# Side-chain chemistry at an antibody interface with an NlpC/P60 protein

A surface that mixes hydrophobic side chains, charges and exposed backbone poses a difficult problem: a binder must cover the greasy parts while compensating each polar group it strips of water. This site, on an NlpC/P60 domain-containing protein from the Parcubacteria group, spreads all three across helices and loops. Every structure and binding change described here was predicted by computation, not measured.

Target sequence: MSGKRSVDAKKITDFAKKFVGVPYKYGATMKEAPKFFDCSSFVKYVFGHFGVELPRSTIEQAEFLKKTVKTKRGLKIGDLLYLHGTRGYYTKKFPQGIGHVVMYIGNGKVIHAGGSGRKAGVKIGILFKVIKKGKPLVVIKRVI

Starting antibody Fv: VH: QVQLQESGPGLVKPSQTLSLTCSFSGFSSLSSLLSFGWIRQPSGKGLEWLAYINYRDTPNYNPSLKSRLTISKDTSKNQVSLKITSVTAADTAVYFCARSFHFAFAYWGQGTLVTVSS VL: DIQMTQSTSSLSASVGDRVTITCRASQRISVFLAWYQQKPGKAVKLLIYYAEKLQSGVPSRFSGSGSGTDYTLTISSLQQEDFATYFCQQSESFPWTFGQGTKLEIK

Computed backbone of the complex, before any changes:
């Protein structure tokens, strides 16, 4: 069981890495993938390639995914970290709001469609630096 | 090389339960991430979606067949199954299984004919 | 439920023609619209997903377009192998539904 999960997680993250450098566009539609992504359309596109059908927005994804990882020490490759963001959505389940998502790829690193300005796009970053930029961790979800 | 193959009884009598199995290959390393659908086509007619099972084994059913349907997945056997209870002649059709891809069905089996007849 | 209507059940055309097949949803849908090709004796083939994304291995003469309730599949220059039945399908909401199909025949 754990070996199969690791192989599945590697296939997903290897696919995700193919899109490093793709520009960020807030509200990018799935018609615009893979030429443009926002944070949650990137995640939706990557998992959809493997037949894992996630909702469009960050907060819908967090509500749809039932398996929660309690702490960062429990992270496994492929886990999704949902962060508070400046354009966050708020629900009774997530009153602090969710506005960003990143995927854990191991070794303290994440992949996401993020950043600001002309450099915004799909990139690999250091997990704790992404969280420290005023985007507190709200919840960790395990897709696989 | 992704392959899906339906297998079924060919002939079923009215009021019995129709049991269908779809064997899949080429996805064995990702069998826990696979989502599938069942679609049928009566002779000379269009395609009718029956059921969907996601990667977490959550099913969704066509409400026109309601409680008559059961979809299940056994990843250890690389199989997806569909049962239809209380069959009638209206259930005579070619039955397809298919694998989900970006909210569509990218990979289909060749189909298996099931005839409901006395 | 969202019903998908393909008002044309059959369409005659010649090799080289530009062909447009239409599909109408009973409610607005976003991008969850697919097109499929069916030929006798062959597996059903996905052509278009997300309304306009071409599936890998599908010739570039196929394209999809549309928004809201009205969607089209276009074949820019019809080839002999394109004579088949074409179905649209929505996956915006369960139950997922197909159009009735449009059979493309040799004129």
């Amino acid at each position: 069981m754990s070996g199969k999960r690791s192989v599945d997680a590697k296939k997903i993250t290897d696919f995700a890495k193919k899109f490093v450098g793709v520009p960020y566009k807030y509200g990018a539609t799935m018609k615009e993938a893979p030429k443009f992504f926002d944070c949650s359309s990137f995640v939706k596109y990557v998992f959809g390639h493997f037949g894992v059908e996630l909702p469009r927005s960050t907060i819908e994804q967090a509500e749809f995914l039932k398996k929660t990882v309690k702490t960062k020490r429990g992270l496994k490759i492929g886990d999704l970290l949902y962060l508070h963001g400046t354009r966050g959505y708020y629900t009774k389940k997530f009153p602090q709001g969710i506005g960003h998502v990143v995927m854990y790829i191991g070794n303290g690193k994440v992949i996401h469609a993020g950043g600001s300005g002309r450099k915004a796009g799909v990139k690999i970053g250091i997990l704790f630096k992404v969280i420290k930029k005023g985007k507190p961790l709200v919840v960790i979800k395990r897709v696989i | 090389q992704v392959q899906l193959q339906e297998s079924g009884p060919g002939l079923v009598k009215p009021s019995q339960t129709l049991s269908l199995t779809c064997s899949f290959s080429g996805f064995s390393s990702l069998s826990s991430l696979l989502s599938f659908g069942w679609i049928r086509q009566p002779s000379g007619k269009g395609l009718e979606w029956l059921a969907y099972i996601n990667y977490r084994d959550t099913p969704n059913y066509n409400p026109s067949l309601k409680s008559r349907l059961t979809i299940s997945k056994d990843t250890s056997k690389n199989q997806v199954s569909l049962k239809i209870t209380s069959v009638t002649a209206a259930d005579t059709a070619v039955y397809f299984c298919a694998r989900s891809f970006h909210f569509a069905f990218a990979y289909w089996g060749q189909g298996t004919l099931v005839t409901v007849s006395s | 439920d969202i019903q998908m209507t393909q008002s044309t059940s059959s369409l005659s055309a010649s090799v080289g023609d530009r062909v447009t097949i239409t599909c109408r949803a009973s409610q607005r849908i976003s991008v969850f619209l697919a097109w499929y090709q069916q030929k006798p004796g062959k597996a059903v083939k996905l052509l278009i997903y997300y309304a306009e994304k071409l599936q890998s291995g599908v010739p570039s003469r196929f394209s999809g377009s549309g928004s809201g309730t009205d969607y089209t599949l276009t074949i820019s220059s019809l080839q002999q192998e394109d004579f088949a039945t074409y179905f649209c399908q929505q996956s915006e909401s369960f139950p997922w539904t197909f159009g009735q199909g449009t059979k493309l025949e040799i004129k």

The prefixes H: and L: mark the binder's heavy and light chains, and unprefixed residues belong to the target. Numbering is sequential along each chain rather than following an antibody scheme. Each variant was built on, and compared with, the incumbent, the best design so far.

## The heavy chain along Gly51 to Lys67

Consider H:S35E, in CDR-H1. Relative to the starting design, predicted affinity was greatly lowered. H:Ser35 had hydrogen-bonded to the backbone of Gly51, but the variant could not be placed reliably on the target, so its contacts were unknown. Plausibly, a longer, negative side chain fitted poorly so near Glu53. The serine stayed.

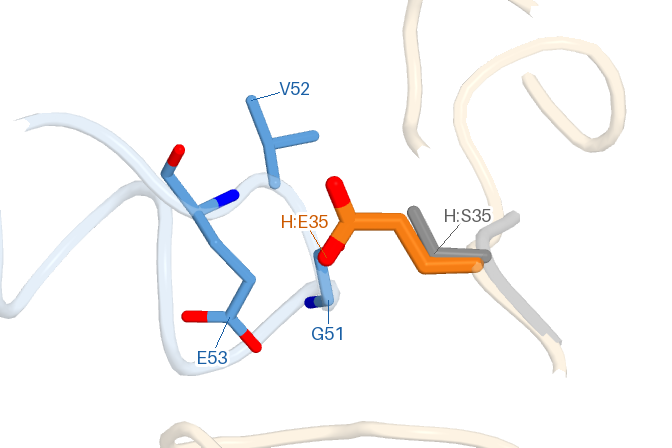
H:S35E laid onto the earlier design's pose near Gly51, Val52 and Glu53, with the old side chain gray, the new one orange and target residues blue. These views use one predicted model apiece and draw its polar contacts as dashes; the discussion ignores those that don't recur across predictions.

H:Y55W + L:V31D versus the incumbent: the predicted advantage went to the variant. In CDR-H2, H:Tyr55 had rested against Val52 and Val143. Tryptophan kept both, reached Leu54 and Phe64, and hydrogen-bonded to the Val143 backbone, as suits a broad ring bearing an NH donor. In CDR-L1, L:Asp31 retained the valine's contact with Lys31 but not Met30. This comparison alone could not divide the credit, and both mutations were carried forward.

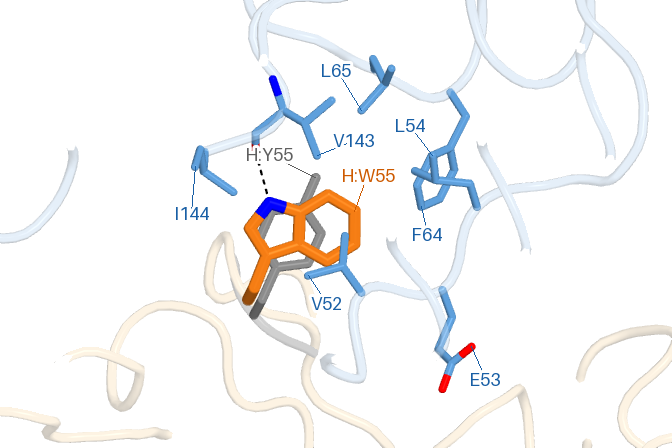
H:Y55W among Val52, Leu54, Phe64, Leu65 and Val143.

With H:R56Q, the binder was predicted to be far tighter than the incumbent. H:Arg56 had touched Lys67 and Ile144 and bonded to the backbone of Arg142 and Val143, but it held its positive charge close to that of Lys67. Glutamine instead lay against Lys66 and hydrogen-bonded to the backbone of Phe64 and Lys66. Removing repulsion while still satisfying backbone groups probably explained the gain, although other contacts also shifted: H:Ser35 and H:Tyr52 gained bonds to Glu53. The mutation was kept.

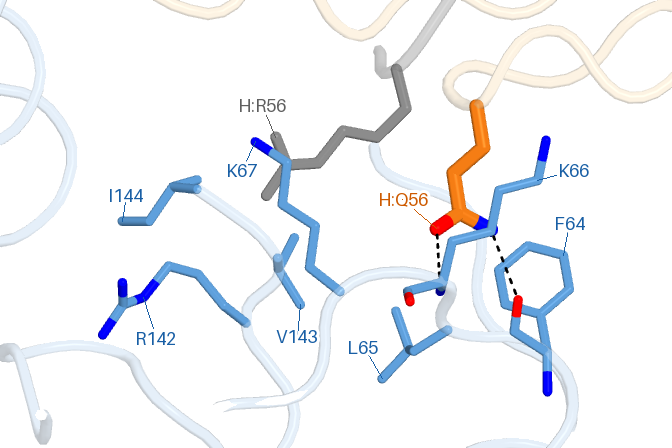
H:R56Q with Phe64, Lys66, Lys67 and the stretch from Arg142 to Ile144.

## CDR-L1 and the helix bearing Lys44

Consider L:F32E. Relative to the incumbent, computed affinity was raised. L:Phe32 had leaned on Lys44, whereas glutamate formed a salt bridge with it. A lysine offers both a hydrocarbon stem and a charged tip, and here pairing with the tip appeared to be worth more, even though H:Ser29 lost its hydrogen bonds to Lys4, Asp8 and Lys11. This variant became the incumbent.

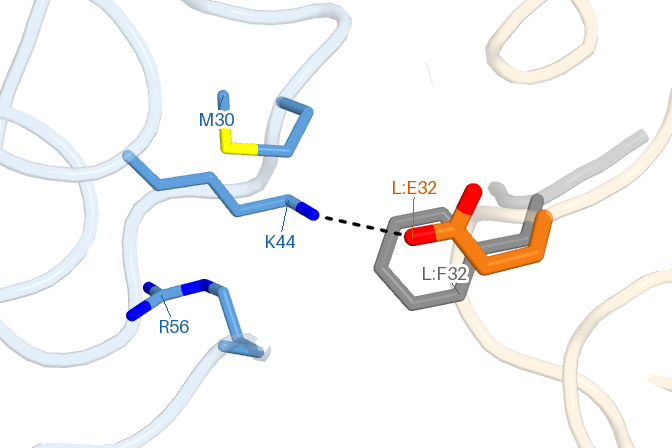
L:F32E with the target's Met30, Lys44 and Arg56.

## CDR-H2 around Phe64

H:Q56H versus the incumbent: in modelled binding, the advantage stayed with the incumbent. Histidine gave up the glutamine's bonds to Phe64 and Lys66 and settled against Lys67, Val143 and Ile144, much where arginine had been. The bond from H:Thr58 to Lys66 also disappeared. The rigid ring probably could not reproduce the amide's geometry, and its bond to the Val143 backbone seemed insufficient compensation.

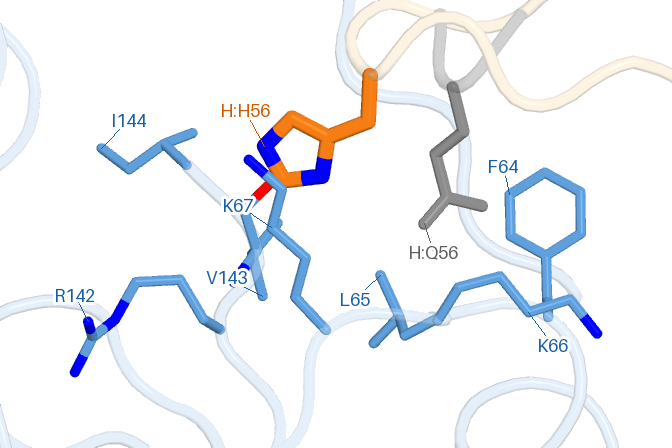
H:Q56H with Phe64, Lys66, Lys67, Val143 and Ile144.

## CDR-H3 along Gly48 to Leu54

H:F101V + H:F103G gave a binder expected to be looser than the incumbent. H:Phe101 had covered Gly51 and bonded through its backbone to Glu53, while valine touched His49 instead. H:Gly103 preserved a backbone bond to Glu53 but lost the phenylalanine's packing against Glu53 and Leu54. H:Ser35 and H:Tyr52 also let go of Glu53. Lost packing and a more flexible loop could both have contributed, and neither mutation was kept.

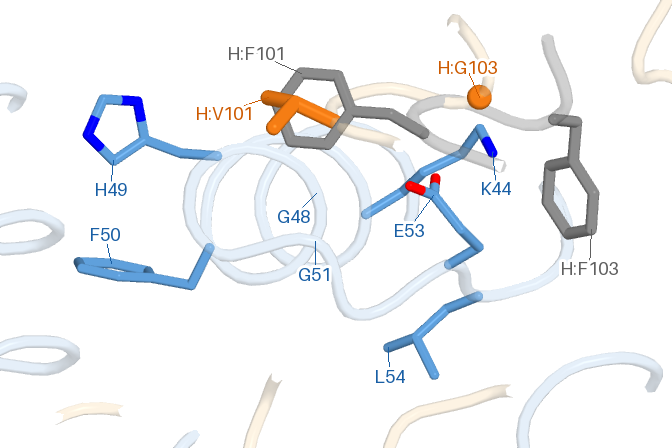
H:F101V + H:F103G beside His49, Gly51, Glu53 and Leu54.

Consider H:F101S. Predicted affinity was neither appreciably raised nor lowered, and the incumbent stood. Serine lost the contact with Gly51 but maintained the backbone bond to Glu53. This suggested that the main chain mattered more here than the ring, a reminder that a large side chain at an interface need not contribute much.

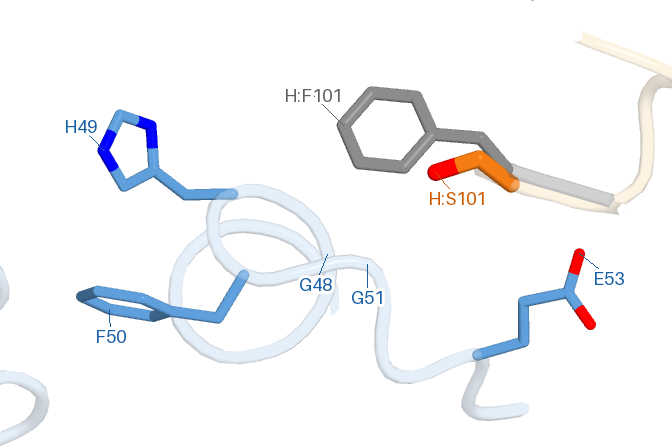
H:F101S near Gly48, His49, Phe50, Gly51 and Glu53.

## The heavy-chain loops around Phe64 and Glu53

H:N54V versus the incumbent: the prediction favored the incumbent. Both asparagine and valine at this CDR-H2 position lay against Phe64, so the contacts did not explain the difference. Valine's branched side chain may have suited the loop's shape less well, but that was conjecture.

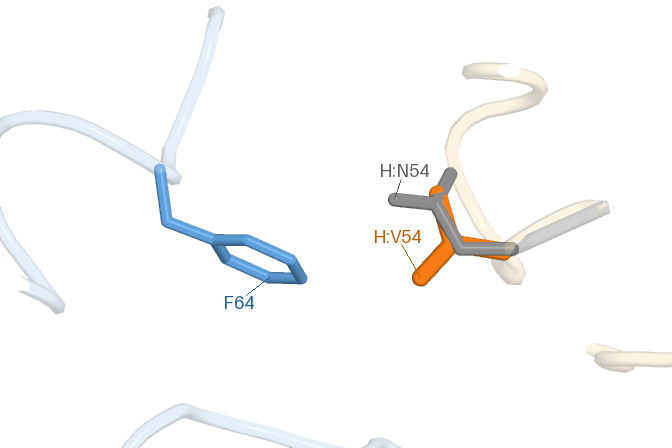
H:N54V next to Phe64.

With H:S29T + H:S100K, binding was predicted to be looser, and the pair was dropped. H:Ser29 had only grazed Phe50, and threonine merely brushed Lys11. In CDR-H3, lysine replaced the hydrogen bond from H:Ser100 to Glu53 with packing and a salt bridge. However, H:Ser35 and the H:Phe101 backbone lost their bonds to that same glutamate. The long lysine may have disturbed more than it supplied, though its effect was not isolated.

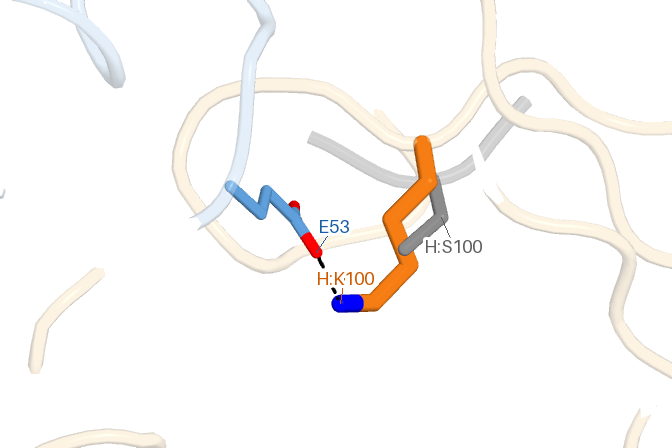
H:S100K next to Glu53.

Consider H:R99Q + H:F103W, both in CDR-H3. Modelled affinity was essentially unchanged. H:Arg99 had made only glancing contact with Phe50 and Gly51, and glutamine made none that persisted. Tryptophan preserved the contacts of H:Phe103 with Glu53 and Leu54 and added a bond to the Leu54 backbone. Meanwhile, H:Asn54 left Phe64 and H:His102 lost its backbone bond to Glu53. The larger ring seemed tolerated, but the pair was not adopted.

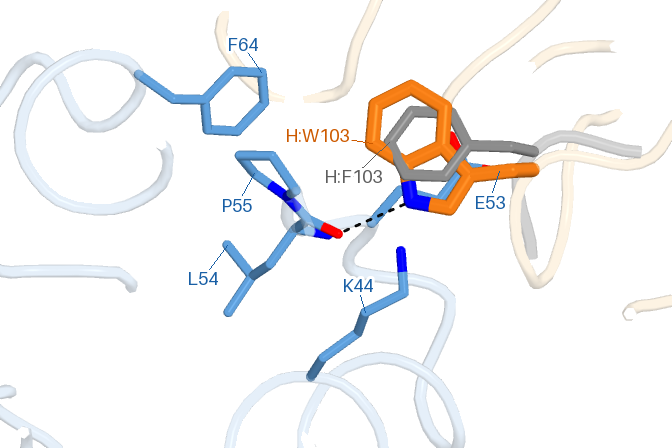
H:F103W with Lys44, Glu53, Leu54, Pro55 and Phe64.

H:L33Y + H:Q56E versus the incumbent: a tie in predicted binding. In CDR-H1, tyrosine kept the leucine's contact with Val52, reached Ile144 and hydrogen-bonded to Asp8, while H:Leu30 lost Asp8 and Ile12. H:Glu56 held on to Lys66 but lacked the glutamine's bond to the Phe64 backbone. Gains and losses may have cancelled, or both mutations may have mattered little. The incumbent remained.

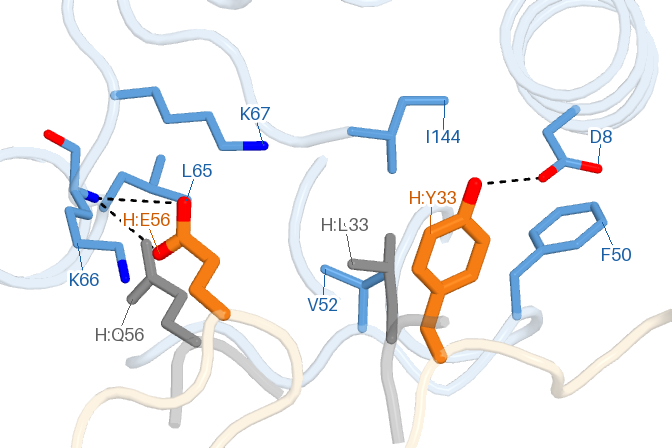
H:L33Y + H:Q56E with Asp8, Val52, Lys66, Lys67 and Ile144.

## The surface from Met30 to Lys44 and its border with Glu53

L:K53Q, in CDR-L2, left the binder computationally on par with the incumbent. Lysine had lain against Lys31 and bonded to the backbone of Lys31 and Ala33. Glutamine lost that packing, kept both bonds and added one to the Met30 backbone. Either donor apparently served this stretch of main chain, with no need for a positive charge. The lysine was retained.

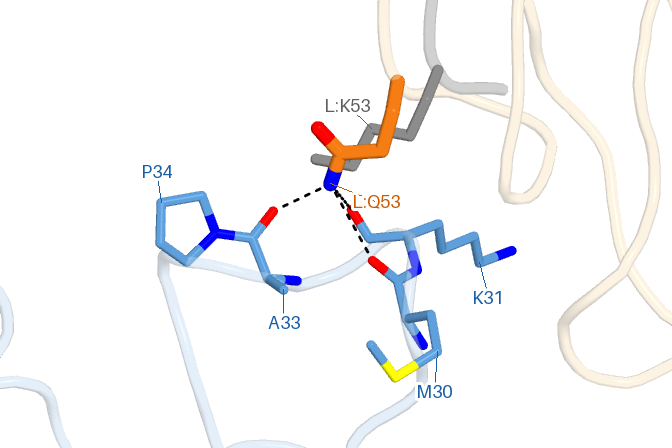
L:K53Q beside Met30, Lys31, Ala33 and Pro34.

Consider H:F103K. Relative to the incumbent, predicted affinity was lowered. Lysine maintained the contacts with Glu53 but lost the ring's contact with Leu54 and brought a positive charge close to Lys44. H:Ser35 and H:Tyr52 also lost their bonds to Glu53. Repulsion and poorer packing were both plausible causes, the latter consistent with the earlier glycine and tryptophan variants. Phenylalanine stayed.

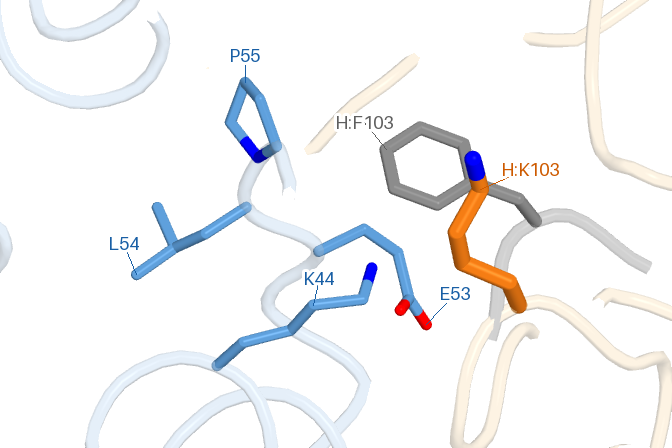
H:F103K with Lys44, Glu53, Leu54 and Pro55.

L:D31V versus the incumbent: the computed result was a tie, so aspartate remained. L:Asp31 had touched Met30 and bonded to its backbone, whereas the restored valine rested on Met30 and Lys31. Because this reversion made little difference, H:Y55W was probably the source of the earlier joint gain, with the caveat that the surrounding design had since changed.

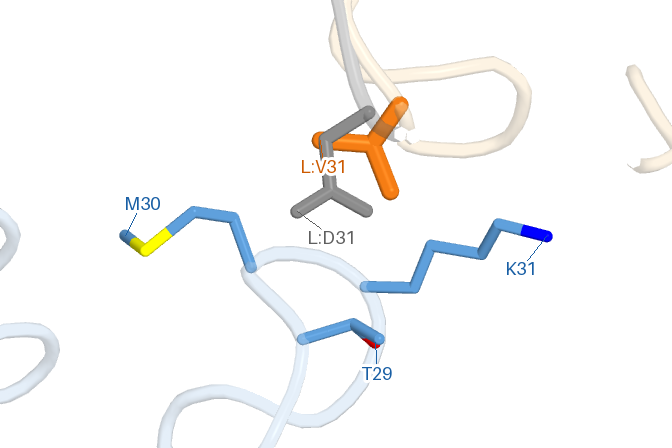
L:D31V beside Thr29, Met30 and Lys31.

With H:S100K + L:E32W, the binder was predicted to be far looser than the incumbent. H:Lys100 again formed a salt bridge with Glu53 in place of the serine's hydrogen bond, and again H:Ser35 and H:Phe101 lost their bonds to it. L:Trp32 lay against Met30 and Lys44 but could not supply the glutamate's salt bridge. Disturbing two polar sites at once could account for the large drop, though the shares were unknown. Neither mutation was kept.

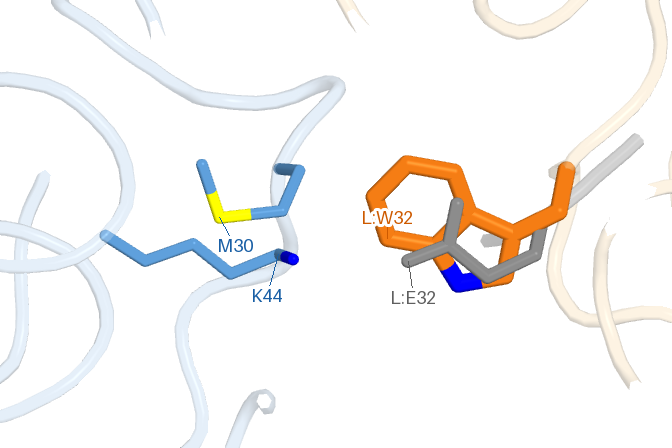
L:E32W with Met30 and Lys44.

## The whole interface

The best design carried H:Y55W + H:R56Q + L:V31D + L:F32E. It was predicted to bind far better than the start, and its interface was modelled with confidence.

Final sequences: VH: QVQLQESGPGLVKPSQTLSLTCSFSGFSSLSSLLSFGWIRQPSGKGLEWLAYINWQDTPNYNPSLKSRLTISKDTSKNQVSLKITSVTAADTAVYFCARSFHFAFAYWGQGTLVTVSS VL: DIQMTQSTSSLSASVGDRVTITCRASQRISDELAWYQQKPGKAVKLLIYYAEKLQSGVPSRFSGSGSGTDYTLTISSLQQEDFATYFCQQSESFPWTFGQGTKLEIK

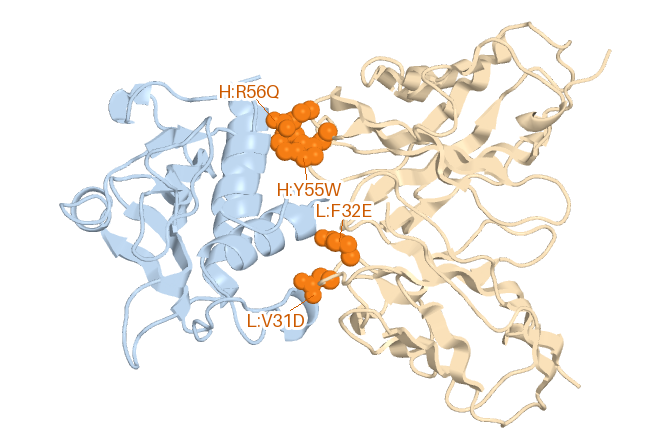
The final complex, with the target pale blue, the binder pale orange and the side chains that differ from the start as orange spheres.

The predictions favored a broad aromatic, H:Trp55, over the patch formed by Val52, Phe64, Leu65 and Val143. Beside it they favored a flexible polar residue, H:Gln56, bonding to the backbone of Phe64 and Lys66. On the light chain they favored an acid, L:Glu32, opposite Lys44.

Glu53 was best served by a network of neutral hydrogen bonds from H:Ser35, H:Tyr52, H:Ser100 and the CDR-H3 backbone, with an aromatic at H:103 covering Leu54. Positions L:31 and L:53 were more permissive, and H:101 accepted serine.

The predictions argued against glutamate at H:35, valine at H:54, arginine or histidine at H:56, lysine at H:103 and an aromatic in place of the acid at L:32. Lysine at H:100 and glycine at H:103 were also suspect, although seen only in pairs. Overall, they favored keeping positive charge away from Lys44 and Lys67, and adding a salt bridge only where it left the hydrogen bonds around Glu53 intact.